Changing an antibody against a protein adenylyltransferase

The target is a protein adenylyltransferase with this sequence: MNAEEIKKKAVPILKRYGVARAGVFGSMARGDAGAGSDVDILVELPKGASLLDLAGLKIELEGGLGNEVDVLTYNSLYPLLKERILSEEVAIL

The starting antibody Fv, numbered sequentially along each chain, was: VH: EVQLQQSGAELVRPGALVKLSCKASGFTITKYLLHWVKQRPEQGLELIGWIVAKEGGAIYDPKFQDKASITADTSSNTAYLQLSSLTSEDTAVYYCARFDPLKNTYWGQGTTLTVSS VL: DIKMTQSPSSMSASLGESVTITCKASRDIDKFVSWYQQKPWKSPKTLIYYADNLEDGVPSRFSGSGSGQDYSLTISSLESDDTATYYCLQSHKRPYTFGSGTKLELK

Co-folded model of the target and the binder:
């Protein structure tokens, strides 16, 4: 599964959660994913979203993609991780 | 095979409290969102809310916020709908369902609740 | 809340005829619509998801179409087993909302 396939399946789900900005990072973004690699997605949640909304989004993305998904928010990144993650991010929304 | 087995019919008095159950098999409730739906006779379907069983929290349609409590017991793979301060307006069939945004929906068989004054 | 206006509320049709049921959303719902069949005293059954995808095991005489705010369910070559009430559901924005239903009876 590549970033374009992830975009096609994930964007409808992301829009239902009011997400306006999202990208893929990690092995799927670098193109070095193996079998069983997680899909790593970075999202900007709308104002007022809760941790429960984030958990629901993760569950629905996993259902939609048929793969394990890690969902992070831009605001939750430590400075050093943020630099590395944004350097490899492939925008999907 | 995915199945949602709901508890049996209930006949209760106004003002009472009732707890309906929905036992899942063929999947683990922490990996999906489970929903509860109300249907009154000759009326449409209304979403009550849904649970993120992994986190133990539920999201409700505003009209049910003060009527319904949705919980889950992950060890028994079972979700629950509790309805309080029952009135004749609560007489309905209640369904649990597993909605998937890009795939099929699985429905329980429904539980009939009758609130008799 | 997104309102789903479903029409007609009821209809009669003969075996072998083709019928179309419509749902109009109050806002663009980006194909997040599903269609359900419900027979008396039974739970709903999924027919169509994401506007035009046929659920496994559903006969191909059922089809869905639409985009934006306007969606439809078509049943071609009606059979006696198709006597039921049909509902649409939008799942674009919470709260998810159902159409009011269409009761289909065979003559």
């Amino acid at each position: 599964m590549n970033a374009e396939e992830i975009k096609k399946k994930a964007v409808p789900i992301l829009k239902r959660y009011g997400v306006a900005r999202a990208g893929v990072f990690g092995s799927m973004a670098r193109g070095d994913a193996g079998a069983g690699s997680d899909v790593d997605i970075l999202v900007e949640l709308p104002k007022g979203a809760s941790l429960l909304d984030l958990a629901g989004l993760k569950i629905e993305l996993e259902g939609g993609l048929g793969n394990e998904v890690d969902v992070l928010t831009y605001n939750s990144l430590y400075p050093l991780l943020k630099e590395r993650i944004l350097s490899e991010e492939v925008a999907i929304l | 095979e995915v199945q949602l087995q709901q508890s049996g019919a209930e006949l209760v008095r106004p003002g009472a409290l009732v707890k309906l159950s929905c036992k899942a098999s063929g999947f683990t409730i922490t990996k999906y969102l489970l929903h509860w739906v109300k249907q009154r006779p000759e009326q449409g379907l209304e979403l009550i809310g849904w649970i993120v069983a992994k986190e133990g929290g539920a999201i409700y349609d505003p009209k049910f916020q003060d009527k319904a409590s949705i919980t889950a017991d992950t060890s028994s793979n079972t979700a629950y709908l509790q309805l309080s301060s029952l009135t004749s307006e609560d007489t309905a069939v209640y369904y649990c369902a597993r909605f998937d945004p890009l795939k099929n929906t699985y429905w329980g068989q429904g539980t009939t609740l009758t609130v008799s004054s | 809340d997104i309102k789903m206006t479903q029409s007609p509320s009821s209809m009669s049709a003969s075996l072998g005829e083709s019928v179309t049921i419509t749902c109009k959303a109050s806002r663009d719902i980006d194909k997040f619509v599903s269609w359900y069949q419900q027979k008396p005293w039974k739970s709903p059954k999924t027919l169509i998801y994401y506007a035009d995808n046929l659920e496994d095991g559903v006969p191909s005489r059922f089809s869905g179409s639409g985009s934006g705010q306007d969606y439809s369910l078509t049943i071609s070559s009606l059979e006696s087993d198709d006597t039921a009430t049909y509902y649409c559901l939008q799942s674009h924005k919470r709260p998810y909302t159902f159409g009011s239903g269409t009761k289909l009876e065979l003559k």

All structures and binding outcomes here were computed rather than measured.

Round 1 tried VH K54A, shortening a CDR-H2 lysine that only grazed the target's Lys58. The change was predicted to be neutral and was not kept. Alanine made no lasting contact, which suggests the lysine had contributed little.

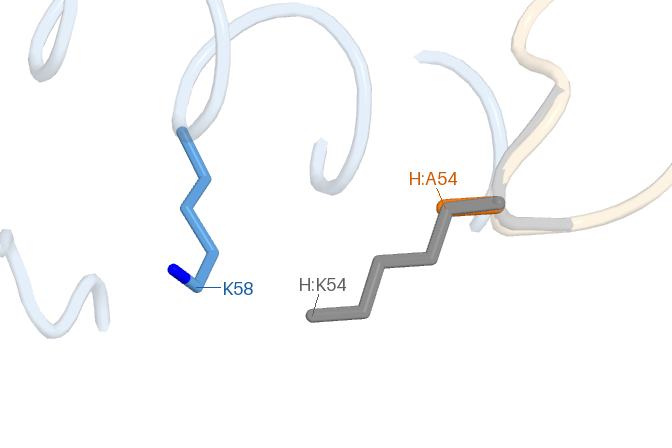
VH K54A near target Lys58, with the old side chain in gray, the new one in orange and the target in blue. The close-ups each come from a single predicted structure, whose polar contacts are dashed; the text counts only contacts that most of the models share.

Round 2 combined VH Y32W and VH D100V. Tyr32 in CDR-H1 had brushed target Ile59, while Asp100 in CDR-H3 had no stable contact. The pair ranked worse and was dropped. The complex could not be modelled reliably, so the contacts offered no explanation.

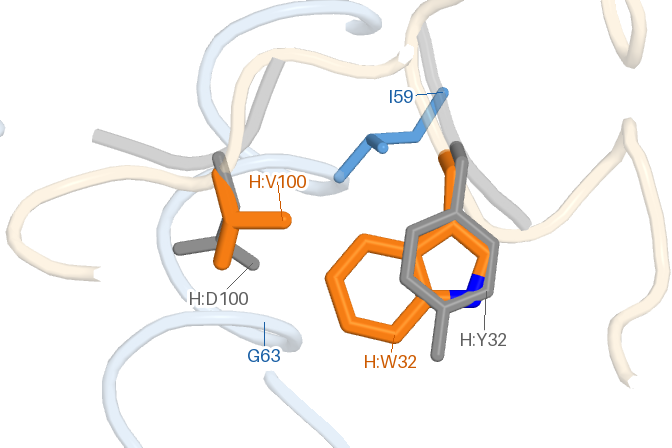
VH Y32W and D100V, with target Ile59 and Gly63.

Round 3 paired VH Y32G with VH A58S in CDR-H2. The old residues had lightly touched target Ile59 and Leu52, respectively. Predicted affinity fell, and the starting sequence remained the working design. The pose was again uncertain. Both pairs that replaced VH Tyr32 had fared worse, but neither isolated its role.

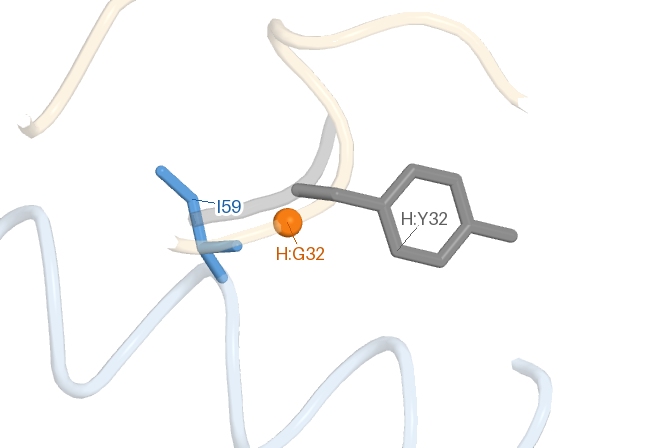
VH Y32G beside target Ile59.

In round 4, VL F32I replaced a CDR-L1 phenylalanine that lay against target Pro12 and Arg16. This was predicted to boost binding, and it became the working design. Isoleucine rested against target Lys15 instead, and new contacts appeared between VH Leu102 and target Lys9, VL Asp30 and target Lys15, and VL Tyr50 and target Pro12. The gain may have come from the surrounding loops settling differently on this helix.

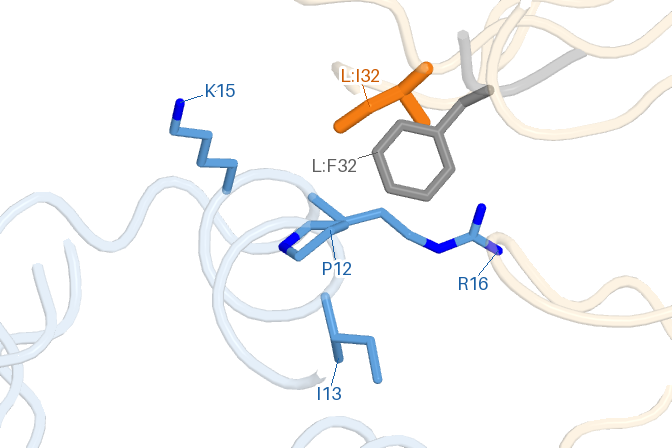
VL F32I among target Pro12, Ile13, Lys15 and Arg16.

Round 5 made VL Y50L and VL Y96L together. Tyr50 in CDR-L2 had leaned on target Pro12, and Tyr96 in CDR-L3 on target Arg16. The variant was expected to be a much weaker binder and was set aside. No dependable pose emerged. Flat aromatic rings often suit proline and arginine, so either loss could have mattered.

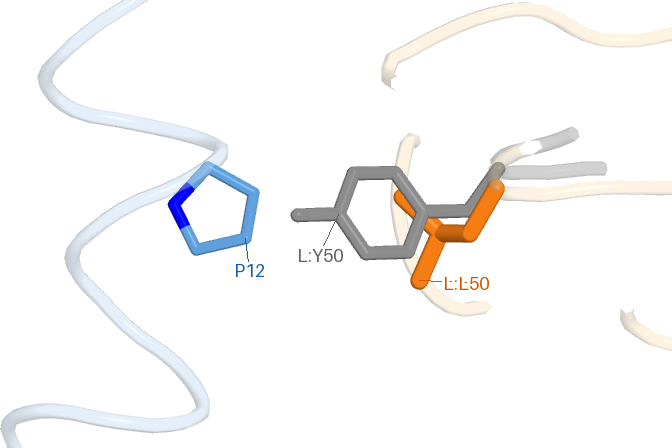
VL Y50L beside target Pro12.

Round 6 tested VL D30N, at a CDR-L1 aspartate that nestled against target Lys15 and formed a salt bridge with it. The variant ranked worse and was not kept. Asparagine hardly reached the lysine. Since it is similar in size to aspartate but uncharged, the lost charge attraction was the likely cause.

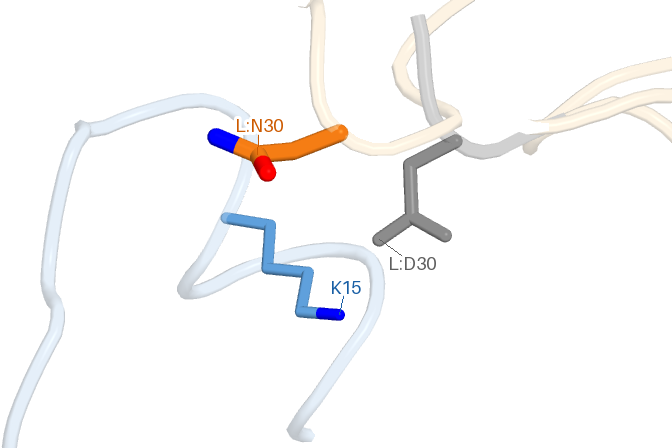
VL D30N beside target Lys15.

Round 7 brought together VH L33R and VH P101L. Leu33 in CDR-H1 had covered target Gly56, Ile59 and Glu60, and Pro101 in CDR-H3 had sat against target Arg16. Predicted affinity fell sharply, and both changes were discarded. With no trustworthy pose, the cause was unclear, though a long, charged arginine could be awkward where leucine had made a compact nonpolar contact.

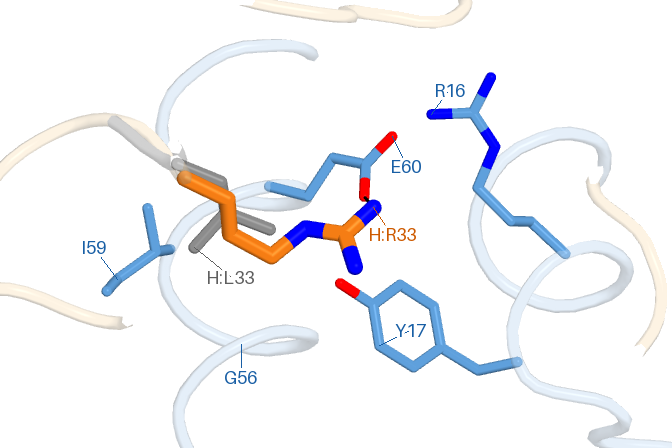
VH L33R with target Arg16, Tyr17, Gly56, Ile59 and Glu60.

Round 8 joined VH E55A to VH L102P. Glu55 in CDR-H2 had rested on target Leu52 and Ala55, while Leu102 in CDR-H3 contacted target Lys9, Pro12 and Ile13. The pair ranked far better and became the working design, with VL F32I still in place.

Both new residues touched less: VH Ala55 only skimmed its former partners, and VH Pro102 had no steady contact. VL Asp30 lost target Lys15, salt bridge included, and VL Tyr50 left target Pro12. However, VL Arg94 now lay against target Arg16 and Tyr17 and made a backbone-to-backbone hydrogen bond with Arg16. Removing a charge from a nonpolar patch or stiffening CDR-H3 may have favored this seating, but the two changes were never tested separately.

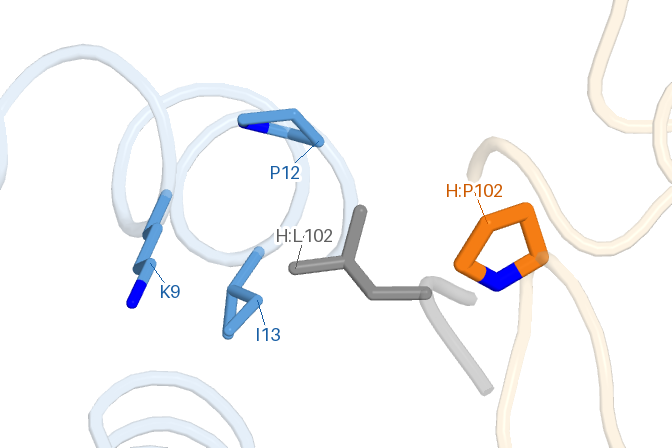
VH L102P with target Lys9, Pro12 and Ile13.

Round 9 tried VH G57A with VH P101I. Gly57 in CDR-H2 had been in marginal contact with target Leu52, and Pro101 still met target Arg16. The combination was predicted to be strongly deleterious and was dropped. Its pose was unreliable. Glycine and proline both shape loops, so either replacement might have disturbed the backbone.

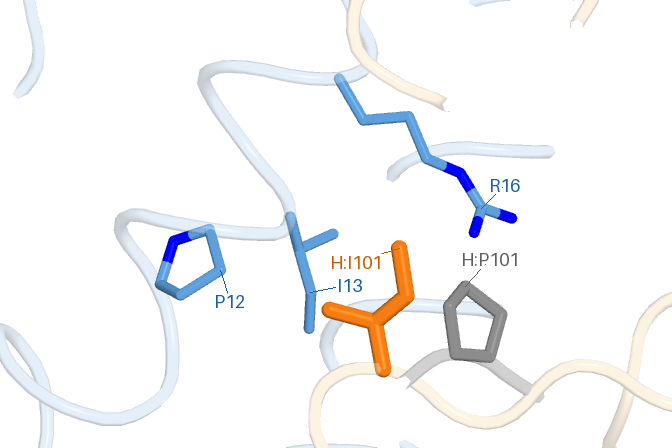
VH P101I with target Pro12, Ile13 and Arg16.

In round 10, VH G57K accompanied VL Y96E, replacing the glycine near target Leu52 and the tyrosine against target Arg16. This ranked far worse, leaving the working design unchanged. Glutamate might have been expected to pair with the arginine, but no credible pose formed. The missing ring, the added lysine or both could have been responsible.

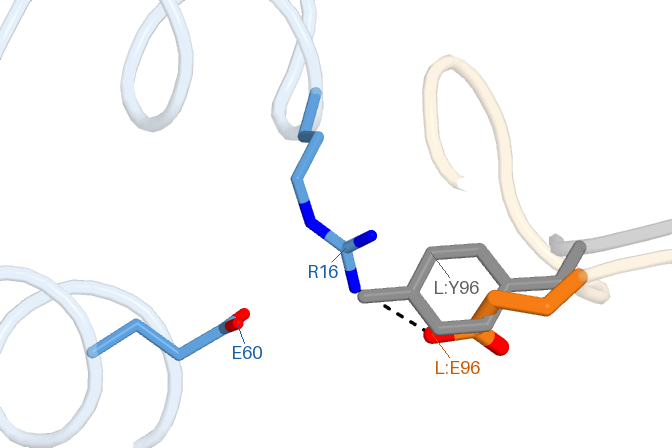
VL Y96E with target Arg16 and Glu60.

Round 11 made VH L33Q alone, at the leucine spanning target Gly56, Ile59 and Glu60. It was predicted to diminish binding greatly and was not kept. Glutamine formed hydrogen bonds to target Tyr17 and Glu60, but the leucine's snug contacts were gone, and VL Arg94 no longer pressed against target Arg16. The new bonds apparently could not replace a nonpolar fit against the helix, a reading consistent with the earlier arginine variant.

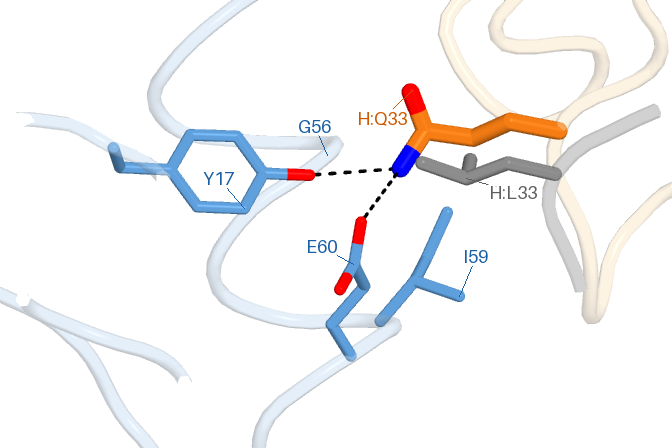
VH L33Q with target Tyr17, Gly56, Ile59 and Glu60.

Round 12 isolated VH P101L, replacing the proline beside target Arg16. Predicted affinity fell steeply, and proline stayed. Leucine kept the Arg16 contact and added target Ile13, yet VH Leu33 lost target Gly56. A larger side chain, or a less constrained loop, may have shifted the neighboring contacts. That would also fit the poor showing of both earlier pairs that replaced this proline.

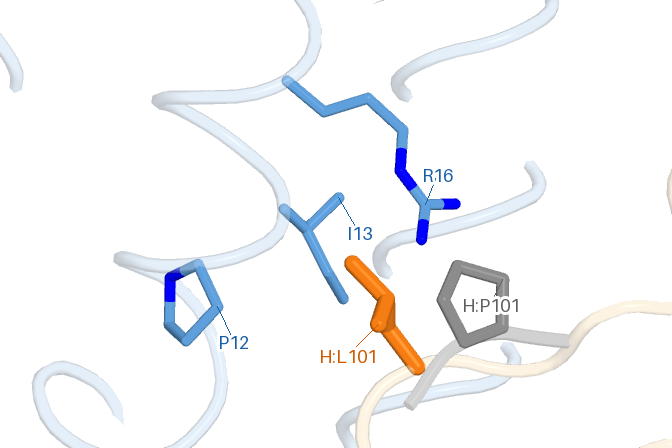
VH P101L with target Pro12, Ile13 and Arg16.

Round 13 tested VL R94M in CDR-L3. Besides lying against target Arg16 and Tyr17, the arginine had a backbone hydrogen bond to Arg16, a hydrogen bond to Tyr17 and a salt bridge with target Glu60. The variant was expected to be a far weaker binder and was discarded. It could not be placed with confidence. Methionine keeps much of arginine's length, so the charged, hydrogen-bonding tip was probably what was missed.

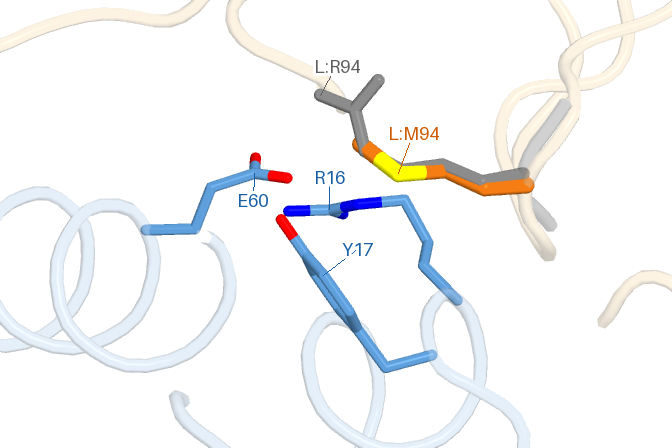
VL R94M with target Arg16, Tyr17 and Glu60.

Round 14 combined VL I32V and VL Y96M. By now Ile32 only grazed target Pro12, while Tyr96 still lay against target Arg16. The pair ranked much worse and was dropped, with no convincing pose. Every variant lacking VL Tyr96 had fared badly, which hinted that its ring mattered, although each carried a second change.

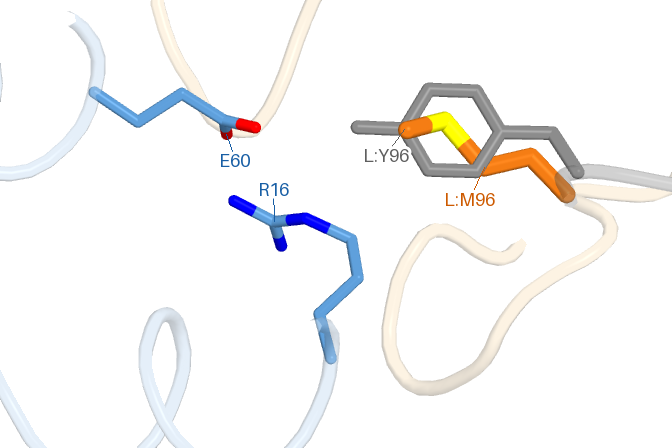
VL Y96M with target Arg16 and Glu60.

Round 15 tried VL R94G, removing the side chain that engaged target Arg16, Tyr17 and Glu60. This was predicted to be highly deleterious, so arginine remained. The pose was too uncertain to read. Glycine can still make backbone hydrogen bonds, so this result, like the one for methionine, pointed to a need for the arginine side chain itself.

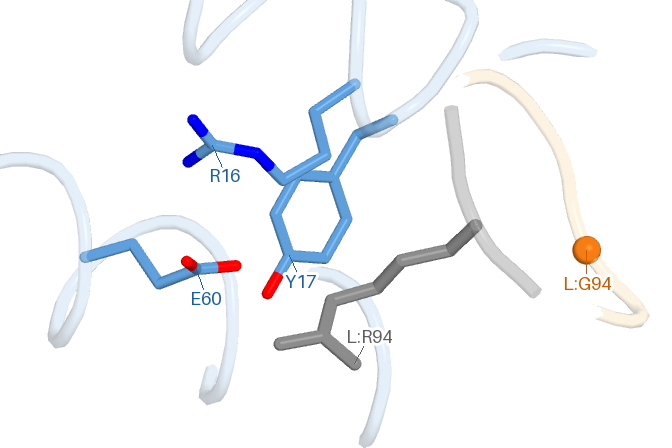
VL R94G laid onto the earlier design's pose, with target Arg16, Tyr17 and Glu60.

In round 16, VL I32Y replaced the isoleucine that was just within reach of target Pro12. Predicted affinity rose, and the variant became the working design. Tyrosine settled against Pro12, plausibly because its broad ring filled a gap that isoleucine had left. Isoleucine had beaten the similarly aromatic phenylalanine in round 4, however, so the preference may have depended on the round 8 changes or on tyrosine's hydroxyl group.

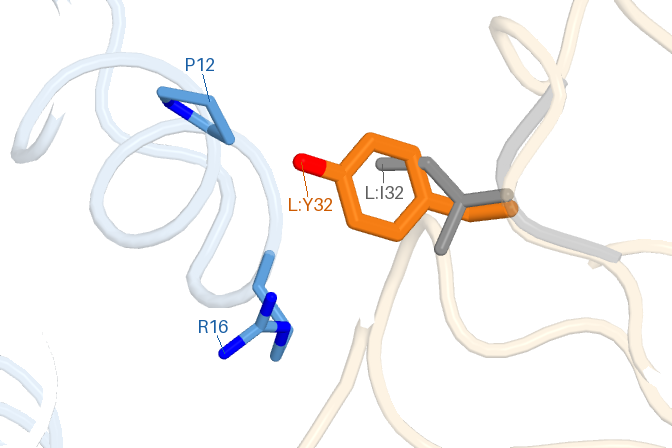
VL I32Y with target Pro12 and Arg16.

Round 17 made VL K31G, at a CDR-L1 lysine with no persistent target contact. The variant ranked about the same and was not adopted. Glycine made no steady contact either, suggesting that this side chain lay outside the working interface.

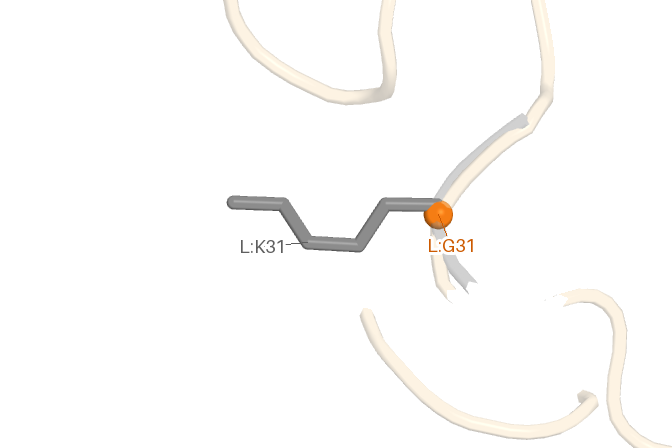
VL K31G, with no target residue close enough to be drawn.

Round 18 tested VL S91A in CDR-L3, where the serine's backbone was hydrogen-bonded to target Arg16. Predicted affinity held level, and serine was retained. Alanine made the same bond, probably because it did not depend on the serine's hydroxyl group.

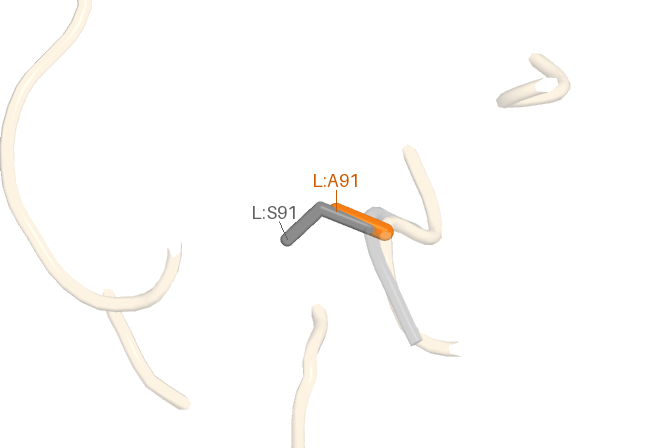
VL S91A, with no target residue close enough to be drawn.

The best design overall came from round 16. It carried VH E55A, VH L102P and VL F32Y relative to the start, ranked far better, and had a confidently modelled interface. Its sequence was: VH: EVQLQQSGAELVRPGALVKLSCKASGFTITKYLLHWVKQRPEQGLELIGWIVAKAGGAIYDPKFQDKASITADTSSNTAYLQLSSLTSEDTAVYYCARFDPPKNTYWGQGTTLTVSS VL: DIKMTQSPSSMSASLGESVTITCKASRDIDKYVSWYQQKPWKSPKTLIYYADNLEDGVPSRFSGSGSGQDYSLTISSLESDDTATYYCLQSHKRPYTFGSGTKLELK

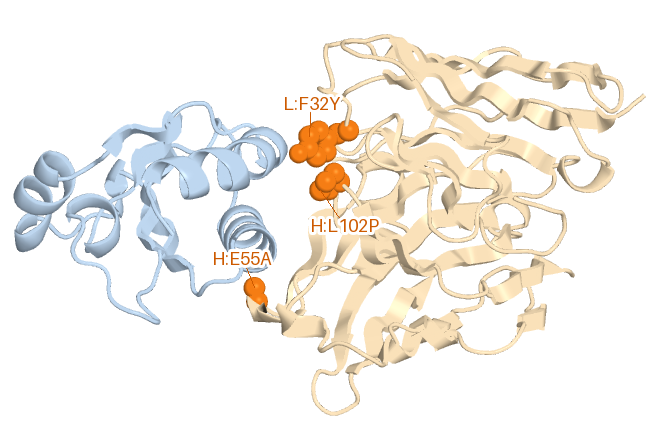
The final complex, with the target in pale blue, the binder in pale orange and the side chains that differ from the start as orange spheres.

The predictions favor a binder that grips two helical stretches of this target. On the stretch from Leu52 to Glu60, they favor nonpolar side chains. VH Leu33 covered target Gly56, Ile59 and Glu60, and was best left as leucine. VH Val52 met target Leu52, Ala55 and Gly56, and VH Ile59 met target Leu52 and Asp53, though neither binder position was varied.

On the stretch from Pro12 to Tyr17, the predictions favor rings and a well-placed arginine. VL Tyr32 lay on target Pro12, VL His92 on target Lys15, and VH Pro101 and VL Tyr96 on target Arg16, which also bonded to the backbone at VL 91, whether serine or alanine. VL Arg94 linked the two stretches by engaging target Arg16, Tyr17 and Glu60. VH Ala55 and Pro102 were favored as a pair.

The predictions argue against a polar residue at VH 33, a bulkier replacement for VH Pro101, and any loss of VL Arg94. Less certainly, they discourage replacing VL Tyr96, VH Tyr32 or VH Gly57. Extra contacts were not reliably helpful, and appeared to pay off only when the central ones stayed in place.